Interviewer: An isoleucine on an exposed strand sits at the heart of this site, on a PqqD family protein from unclassified Theionarchaea. The binder is a nanobody, numbered sequentially along its chain.

The target is: MEHDYKPKKTDRLISREEDENLLIFDPDTGSIKVLNETAALIWNSIDEKNSVKDIVDIICRENPDEDRKTIEEDVLRFLRDLQEHSYIEE

The starting nanobody is: QVQLQESGGGSVQPGGSLTLSCAASGYTRRSIAIGWFRQAPGKENEGVAAIGRSGTFPTYADSVKGRFTISRDNAKDTVYLRMNSLKPEDTAIYYCASFVAPPRGIRQIEYWGQGTQVTVSS

How do they meet?

Designer: That isoleucine, the target's Ile32, lies against the binder's Phe37, Ala50 and Phe99. CDR1 and CDR2 cover the neighbouring strands, while CDR3 reaches past the target's Asn36 to a helix. All structures and binding effects here are computed, with nothing measured. Each design makes a substitution in the reference, meaning the best design so far.

Interviewer: Is binding impaired by Ala101Gly, in CDR3?

Designer: Yes, severely, the prediction says. Ala101 rests against the target's Asn21 and Asn36, and with glycine no reliable complex emerges. Losing the methyl group probably both removes packing and loosens the loop.

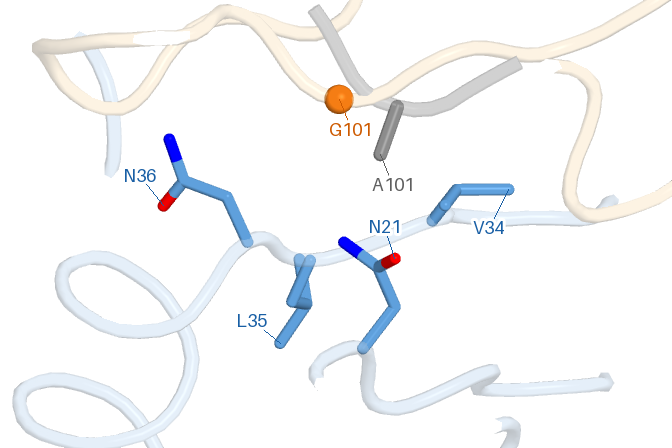
Ala101Gly near the target's Asn21 and Asn36, with the old side chain gray, the new one orange and target residues blue. Only one of the repeated predictions is pictured each time, with dashes for its possible hydrogen bonds; a bond that most other predictions lack is treated as absent in the text.

Interviewer: Does Ser54Arg, in CDR2, leave affinity intact?

Designer: No, predicted affinity drops. Serine hydrogen-bonds to the target's Glu18 through both side chain and backbone. Arginine gives that up for a salt bridge with the target's Asp19, and the binder's Ile106 picks up the target's Thr38. Short polar contacts seem worth more here than a long, flexible charge pair.

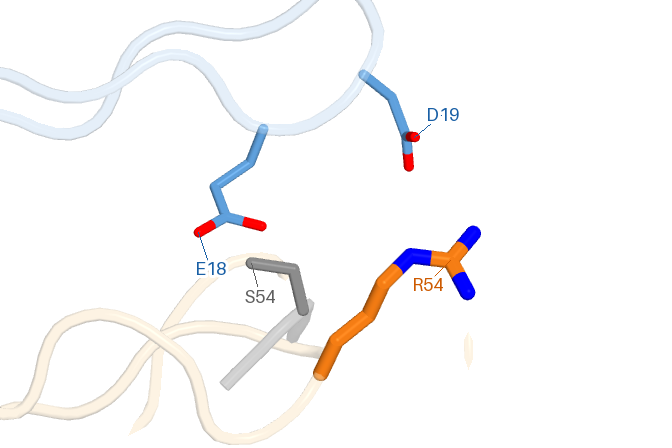
Ser54Arg with the target's Glu18 and Asp19.

Interviewer: Is the interaction likely to be reinforced by Phe99Gly, in CDR3?

Designer: No, it's likely undermined, and badly. The ring covers the target's Ile32 and Val34, and without it the binder finds no convincing placement. Glycine presumably leaves a cavity over those hydrophobic side chains.

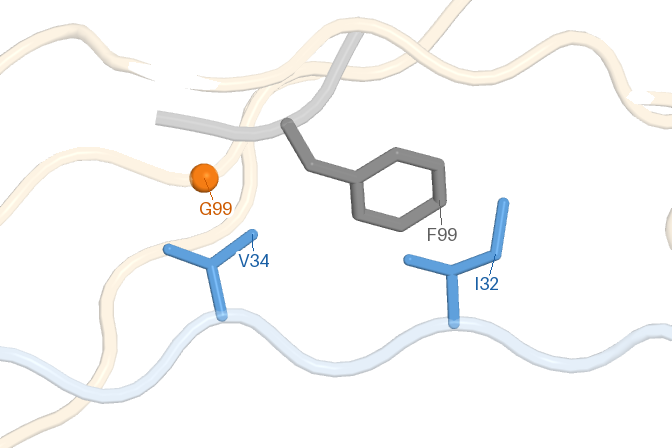
Phe99Gly with the target's Ile32 and Val34.

Interviewer: Does Ala33Ser, in CDR1, reduce binding?

Designer: Yes, predicted binding falls sharply. Alanine sits against the target's Leu23, whereas the serine design has no dependable bound structure. My inference is that a hydroxyl is costly in a snug, nonpolar spot where it lacks a partner.

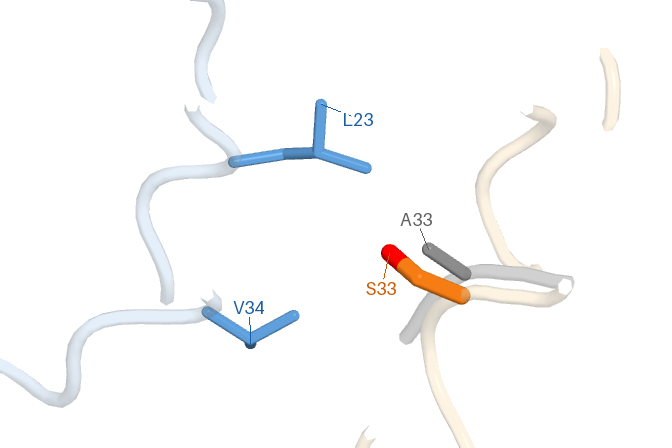
Ala33Ser with the target's Leu23 and Val34.

Interviewer: Would you expect Ala50Tyr, in CDR2, to destabilise the complex?

Designer: Yes, it's likely destabilised. Tyrosine keeps alanine's contacts with the target's Phe25 and Ile32 and adds Leu23. But backbone hydrogen bonds disappear, from the binder's Gly47 to the target's Thr29 and from the binder's Ser54 to the target's Glu18. The ring may wedge the surfaces apart.

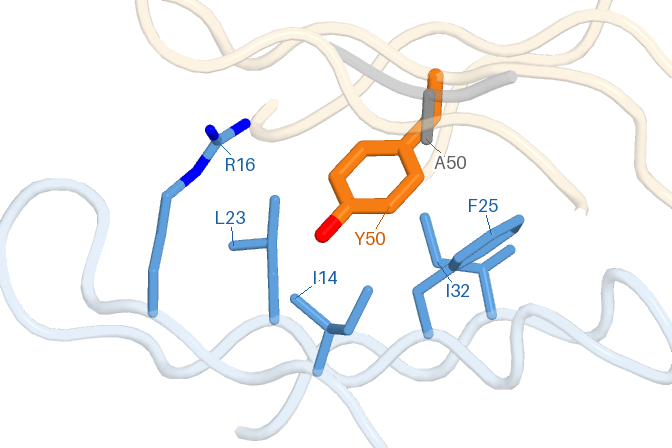
Ala50Tyr with the target's Leu23, Phe25 and Ile32.

Interviewer: Does Ile106Tyr, in CDR3, weaken the interaction?

Designer: No, the modelled interaction tightens, and this becomes the reference. Isoleucine lies against Arg77 and Phe78 on the target's helix; tyrosine keeps both and extends to Asp81, and that wider coverage may explain the gain. Elsewhere, the binder's Arg53 gains a backbone hydrogen bond to the target's Glu18, while the Gly47 bond is lost.

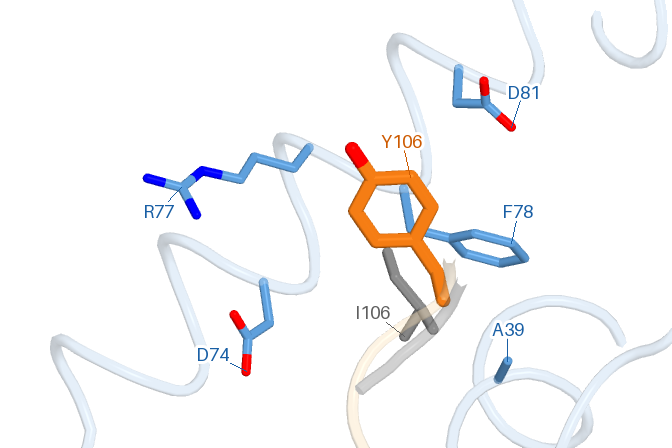
Ile106Tyr with the target's Arg77, Phe78 and Asp81.

Interviewer: Is binding impaired by Pro58Ile, in CDR2?

Designer: No, predicted binding is preserved, and the reference stays. Neither residue keeps hold of the target. The binder's neighbouring Phe57 gains the target's Ile14 and Ser15, and the Gly47 bond returns, but the Arg53 backbone bond goes, as does packing of the binder's Gln108 on the target's Val34. These shifts apparently cancel.

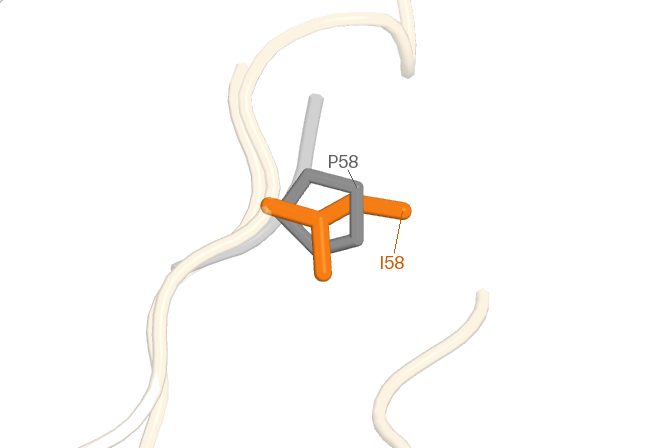
Pro58Ile, with no target residue near enough to draw.

Interviewer: Does Tyr106Asp leave affinity intact?

Designer: Yes, computed affinity is about the same, so tyrosine stays. Aspartate trades the ring's packing for a salt bridge with the target's Arg77, and the binder's Ala101 gains the target's Val34 and Leu35. A complementary charge can apparently stand in for bulk here.

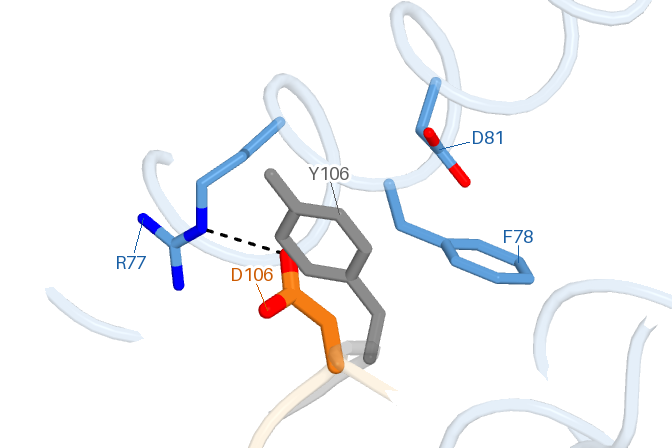
Tyr106Asp with the target's Arg77, Phe78 and Asp81.

Interviewer: Is the interaction likely to be reinforced by Phe99Gln?

Designer: No, it's likely undermined to a large degree, with no trustworthy binding arrangement left. Glutamine has length that glycine lacks, but its polar amide is probably a poor cover for the target's Ile32 and Val34.

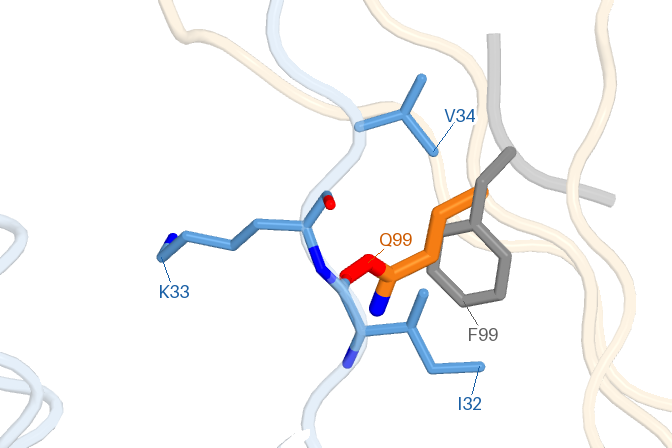
Phe99Gln with the target's Ile32, Lys33 and Val34.

Interviewer: Does Tyr106Arg reduce binding?

Designer: Yes, it reduces predicted binding greatly. Tyrosine's packing on the helix vanishes, arginine makes no lasting contact, and the binder's Gly105 loses its backbone hydrogen bond to the target's Asn36. Repulsion from the target's Arg77 is a plausible cause, and fits with aspartate being tolerated.

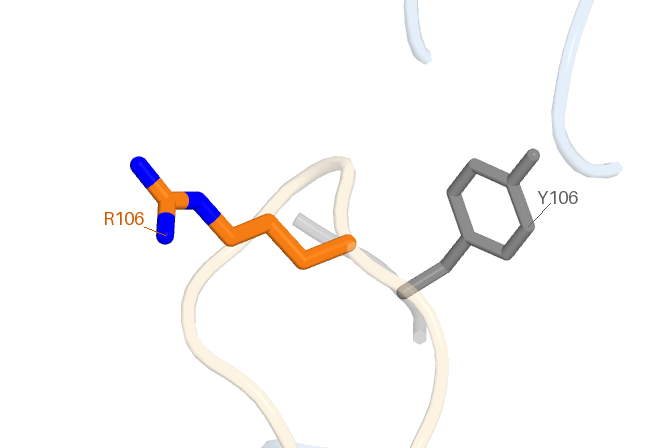
Tyr106Arg, with the old binder laid onto the new pose and no target residue near enough to draw.

Interviewer: Would you expect Val100His, in CDR3, to destabilise the complex?

Designer: No, stability likely stays about the same, and the reference is unchanged. Both side chains only graze the target's Val34, which probably explains the tolerance. The binder's Arg53 loses its backbone bond at no evident cost.

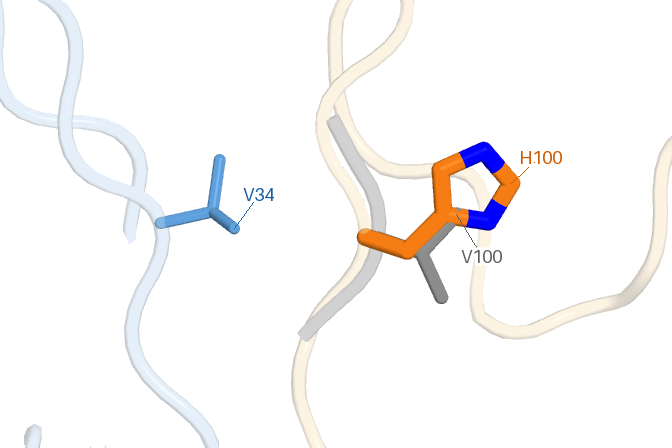
Val100His with the target's Val34.

Interviewer: Does Phe99Asn weaken the interaction?

Designer: Yes, the modelled interaction is far weaker. Where phenylalanine covers the target's Ile32 and Val34, the short, polar asparagine yields no credible complex. Together with glycine and glutamine, that suggests a need for hydrophobic bulk, though whether it must be aromatic remains open.

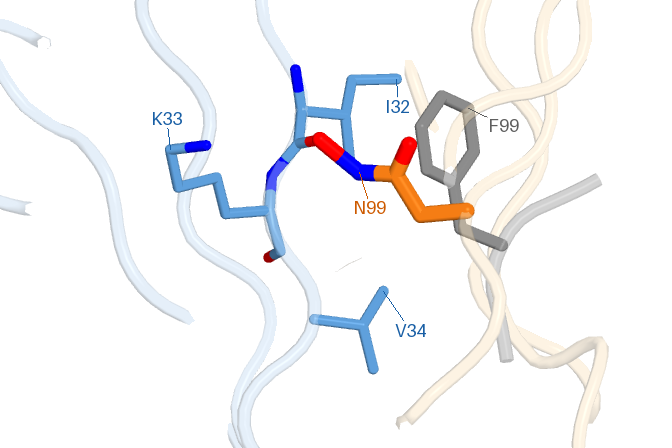
Phe99Asn with the target's Ile32, Lys33 and Val34.

Interviewer: Is binding impaired by Gly52Ser, in CDR2?

Designer: Not at all; predicted binding is enhanced, and this design, which retains Tyr106, becomes the reference. Glycine only brushes the target's Glu18 and Leu23, while serine packs against Glu18 and hydrogen-bonds to it. The binder's Arg53 and Ser54 lose their backbone bonds to that glutamate, but the Gly47 bond returns and the binder's Ala101 gains contact with the target's Asn21. Unlike at position 33, the hydroxyl has a good partner, which probably makes the difference.

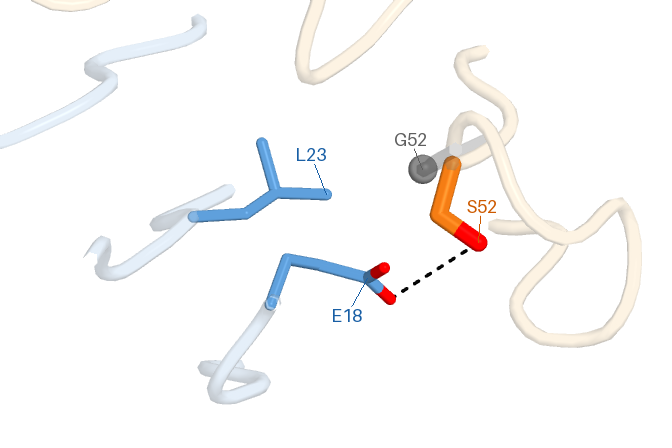
Gly52Ser with the target's Glu18 and Leu23.

Interviewer: Does Arg104Tyr, in CDR3, leave affinity intact?

Designer: No, predicted affinity drops. Either residue merely skims the target's Asn36, so the contacts don't explain the loss.

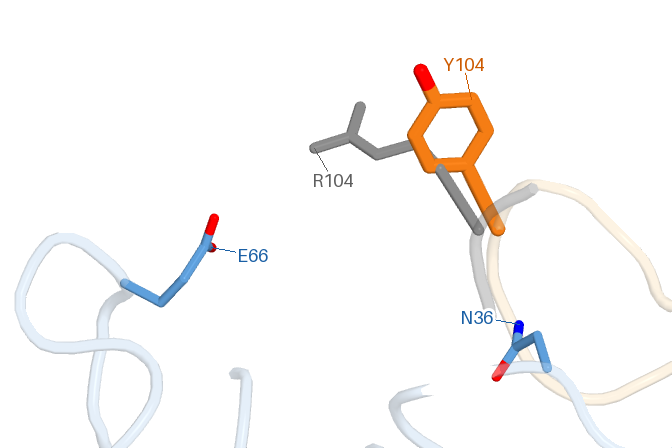
Arg104Tyr with the target's Asn36 and Glu66.

Interviewer: Is the interaction likely to be reinforced by Gln108Glu, in CDR3?

Designer: No, it's likely undermined. Glutamine hydrogen-bonds to the backbone of the target's Ile32 and Val34, and packs against Lys33 and Val34. Glutamate hardly engages any of them, and the binder's Gly47 bond goes too. An amide can donate a hydrogen bond to a backbone carbonyl and a carboxylate cannot, which probably outweighs any attraction to the lysine.

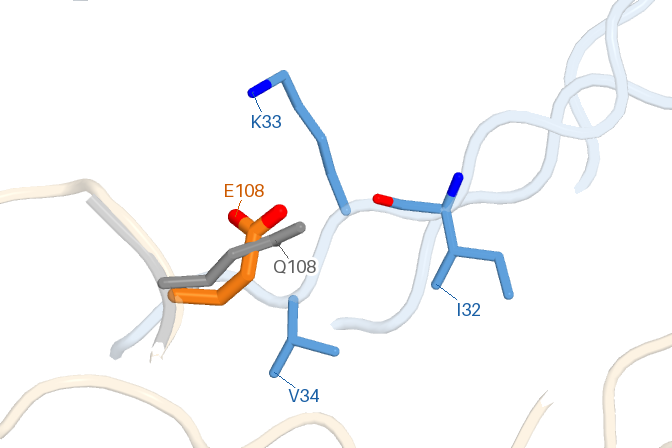
Gln108Glu with the target's Ile32, Lys33 and Val34.

Interviewer: Does Tyr106Leu reduce binding?

Designer: No, it increases predicted binding, and leucine is carried forward. In the reference, tyrosine lies on the target's Arg77 and Phe78. Leucine keeps Phe78 and settles among Thr38, Ala39, Ile42 and Asp74, in a largely nonpolar pocket between helices. The binder's Pro102 also gains packing on the target's Asn36, while Gln108 loses its packing on Val34. Since isoleucine, equally hydrophobic, stays by Arg77 and Phe78 in the starting design, leucine's shape probably matters.

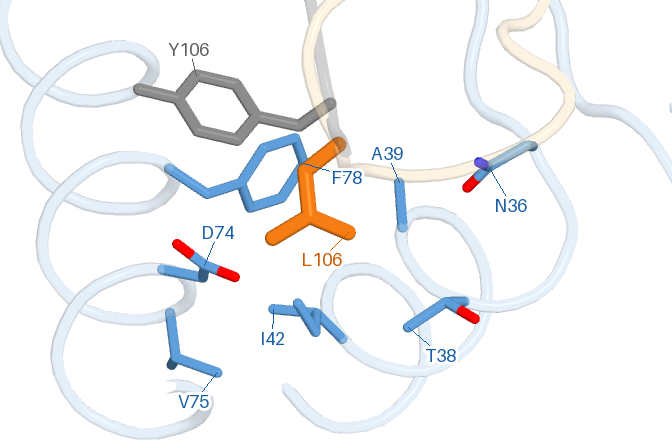
Tyr106Leu with the target's Thr38, Ala39, Ile42, Asp74 and Phe78.

Interviewer: Which design is best overall?

Designer: That one, which differs from the start by Gly52Ser and Ile106Leu. Its predicted binding is far better than the starting nanobody's, and its interface is modelled with confidence.

Its sequence is: QVQLQESGGGSVQPGGSLTLSCAASGYTRRSIAIGWFRQAPGKENEGVAAISRSGTFPTYADSVKGRFTISRDNAKDTVYLRMNSLKPEDTAIYYCASFVAPPRGLRQIEYWGQGTQVTVSS

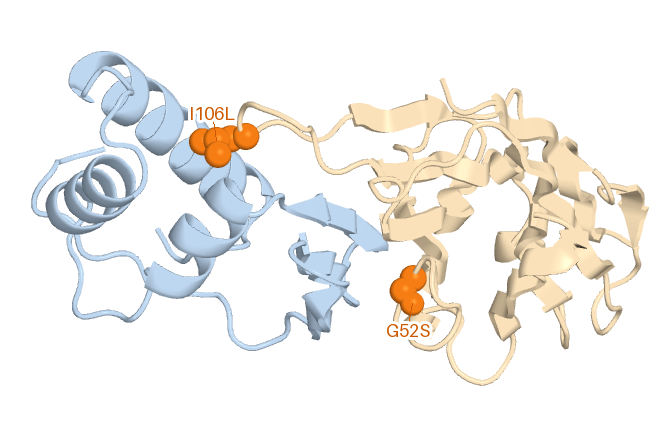
The whole final complex, with the target pale blue, the binder pale orange and the side chains that differ from the start as orange spheres.

Interviewer: What does this target want from a binder?

Designer: The predictions favor close nonpolar packing on its strands: phenylalanine at binder position 99 over the target's Ile32 and Val34, alanine at 33 against Leu23, and alanine at 50 against Phe25 and Ile32. They also favor alanine at 101 beside the target's Asn21 and Asn36. Among polar contacts, they prefer serines at 52 and 54 near the target's Glu18, and glutamine at 108 to bond with the strand backbone. At 106, leucine in the pocket between helices does best, with tyrosine or aspartate beside the target's Arg77 as lesser options.

They disfavor small or polar residues at 99, a hydroxyl at 33, a large ring at 50, glycine at 101, arginine at 54 or 106, and glutamate at 108. Arginine at 104 is preferred over tyrosine for unclear reasons, while 58 and 100 tolerate the substitutions tried.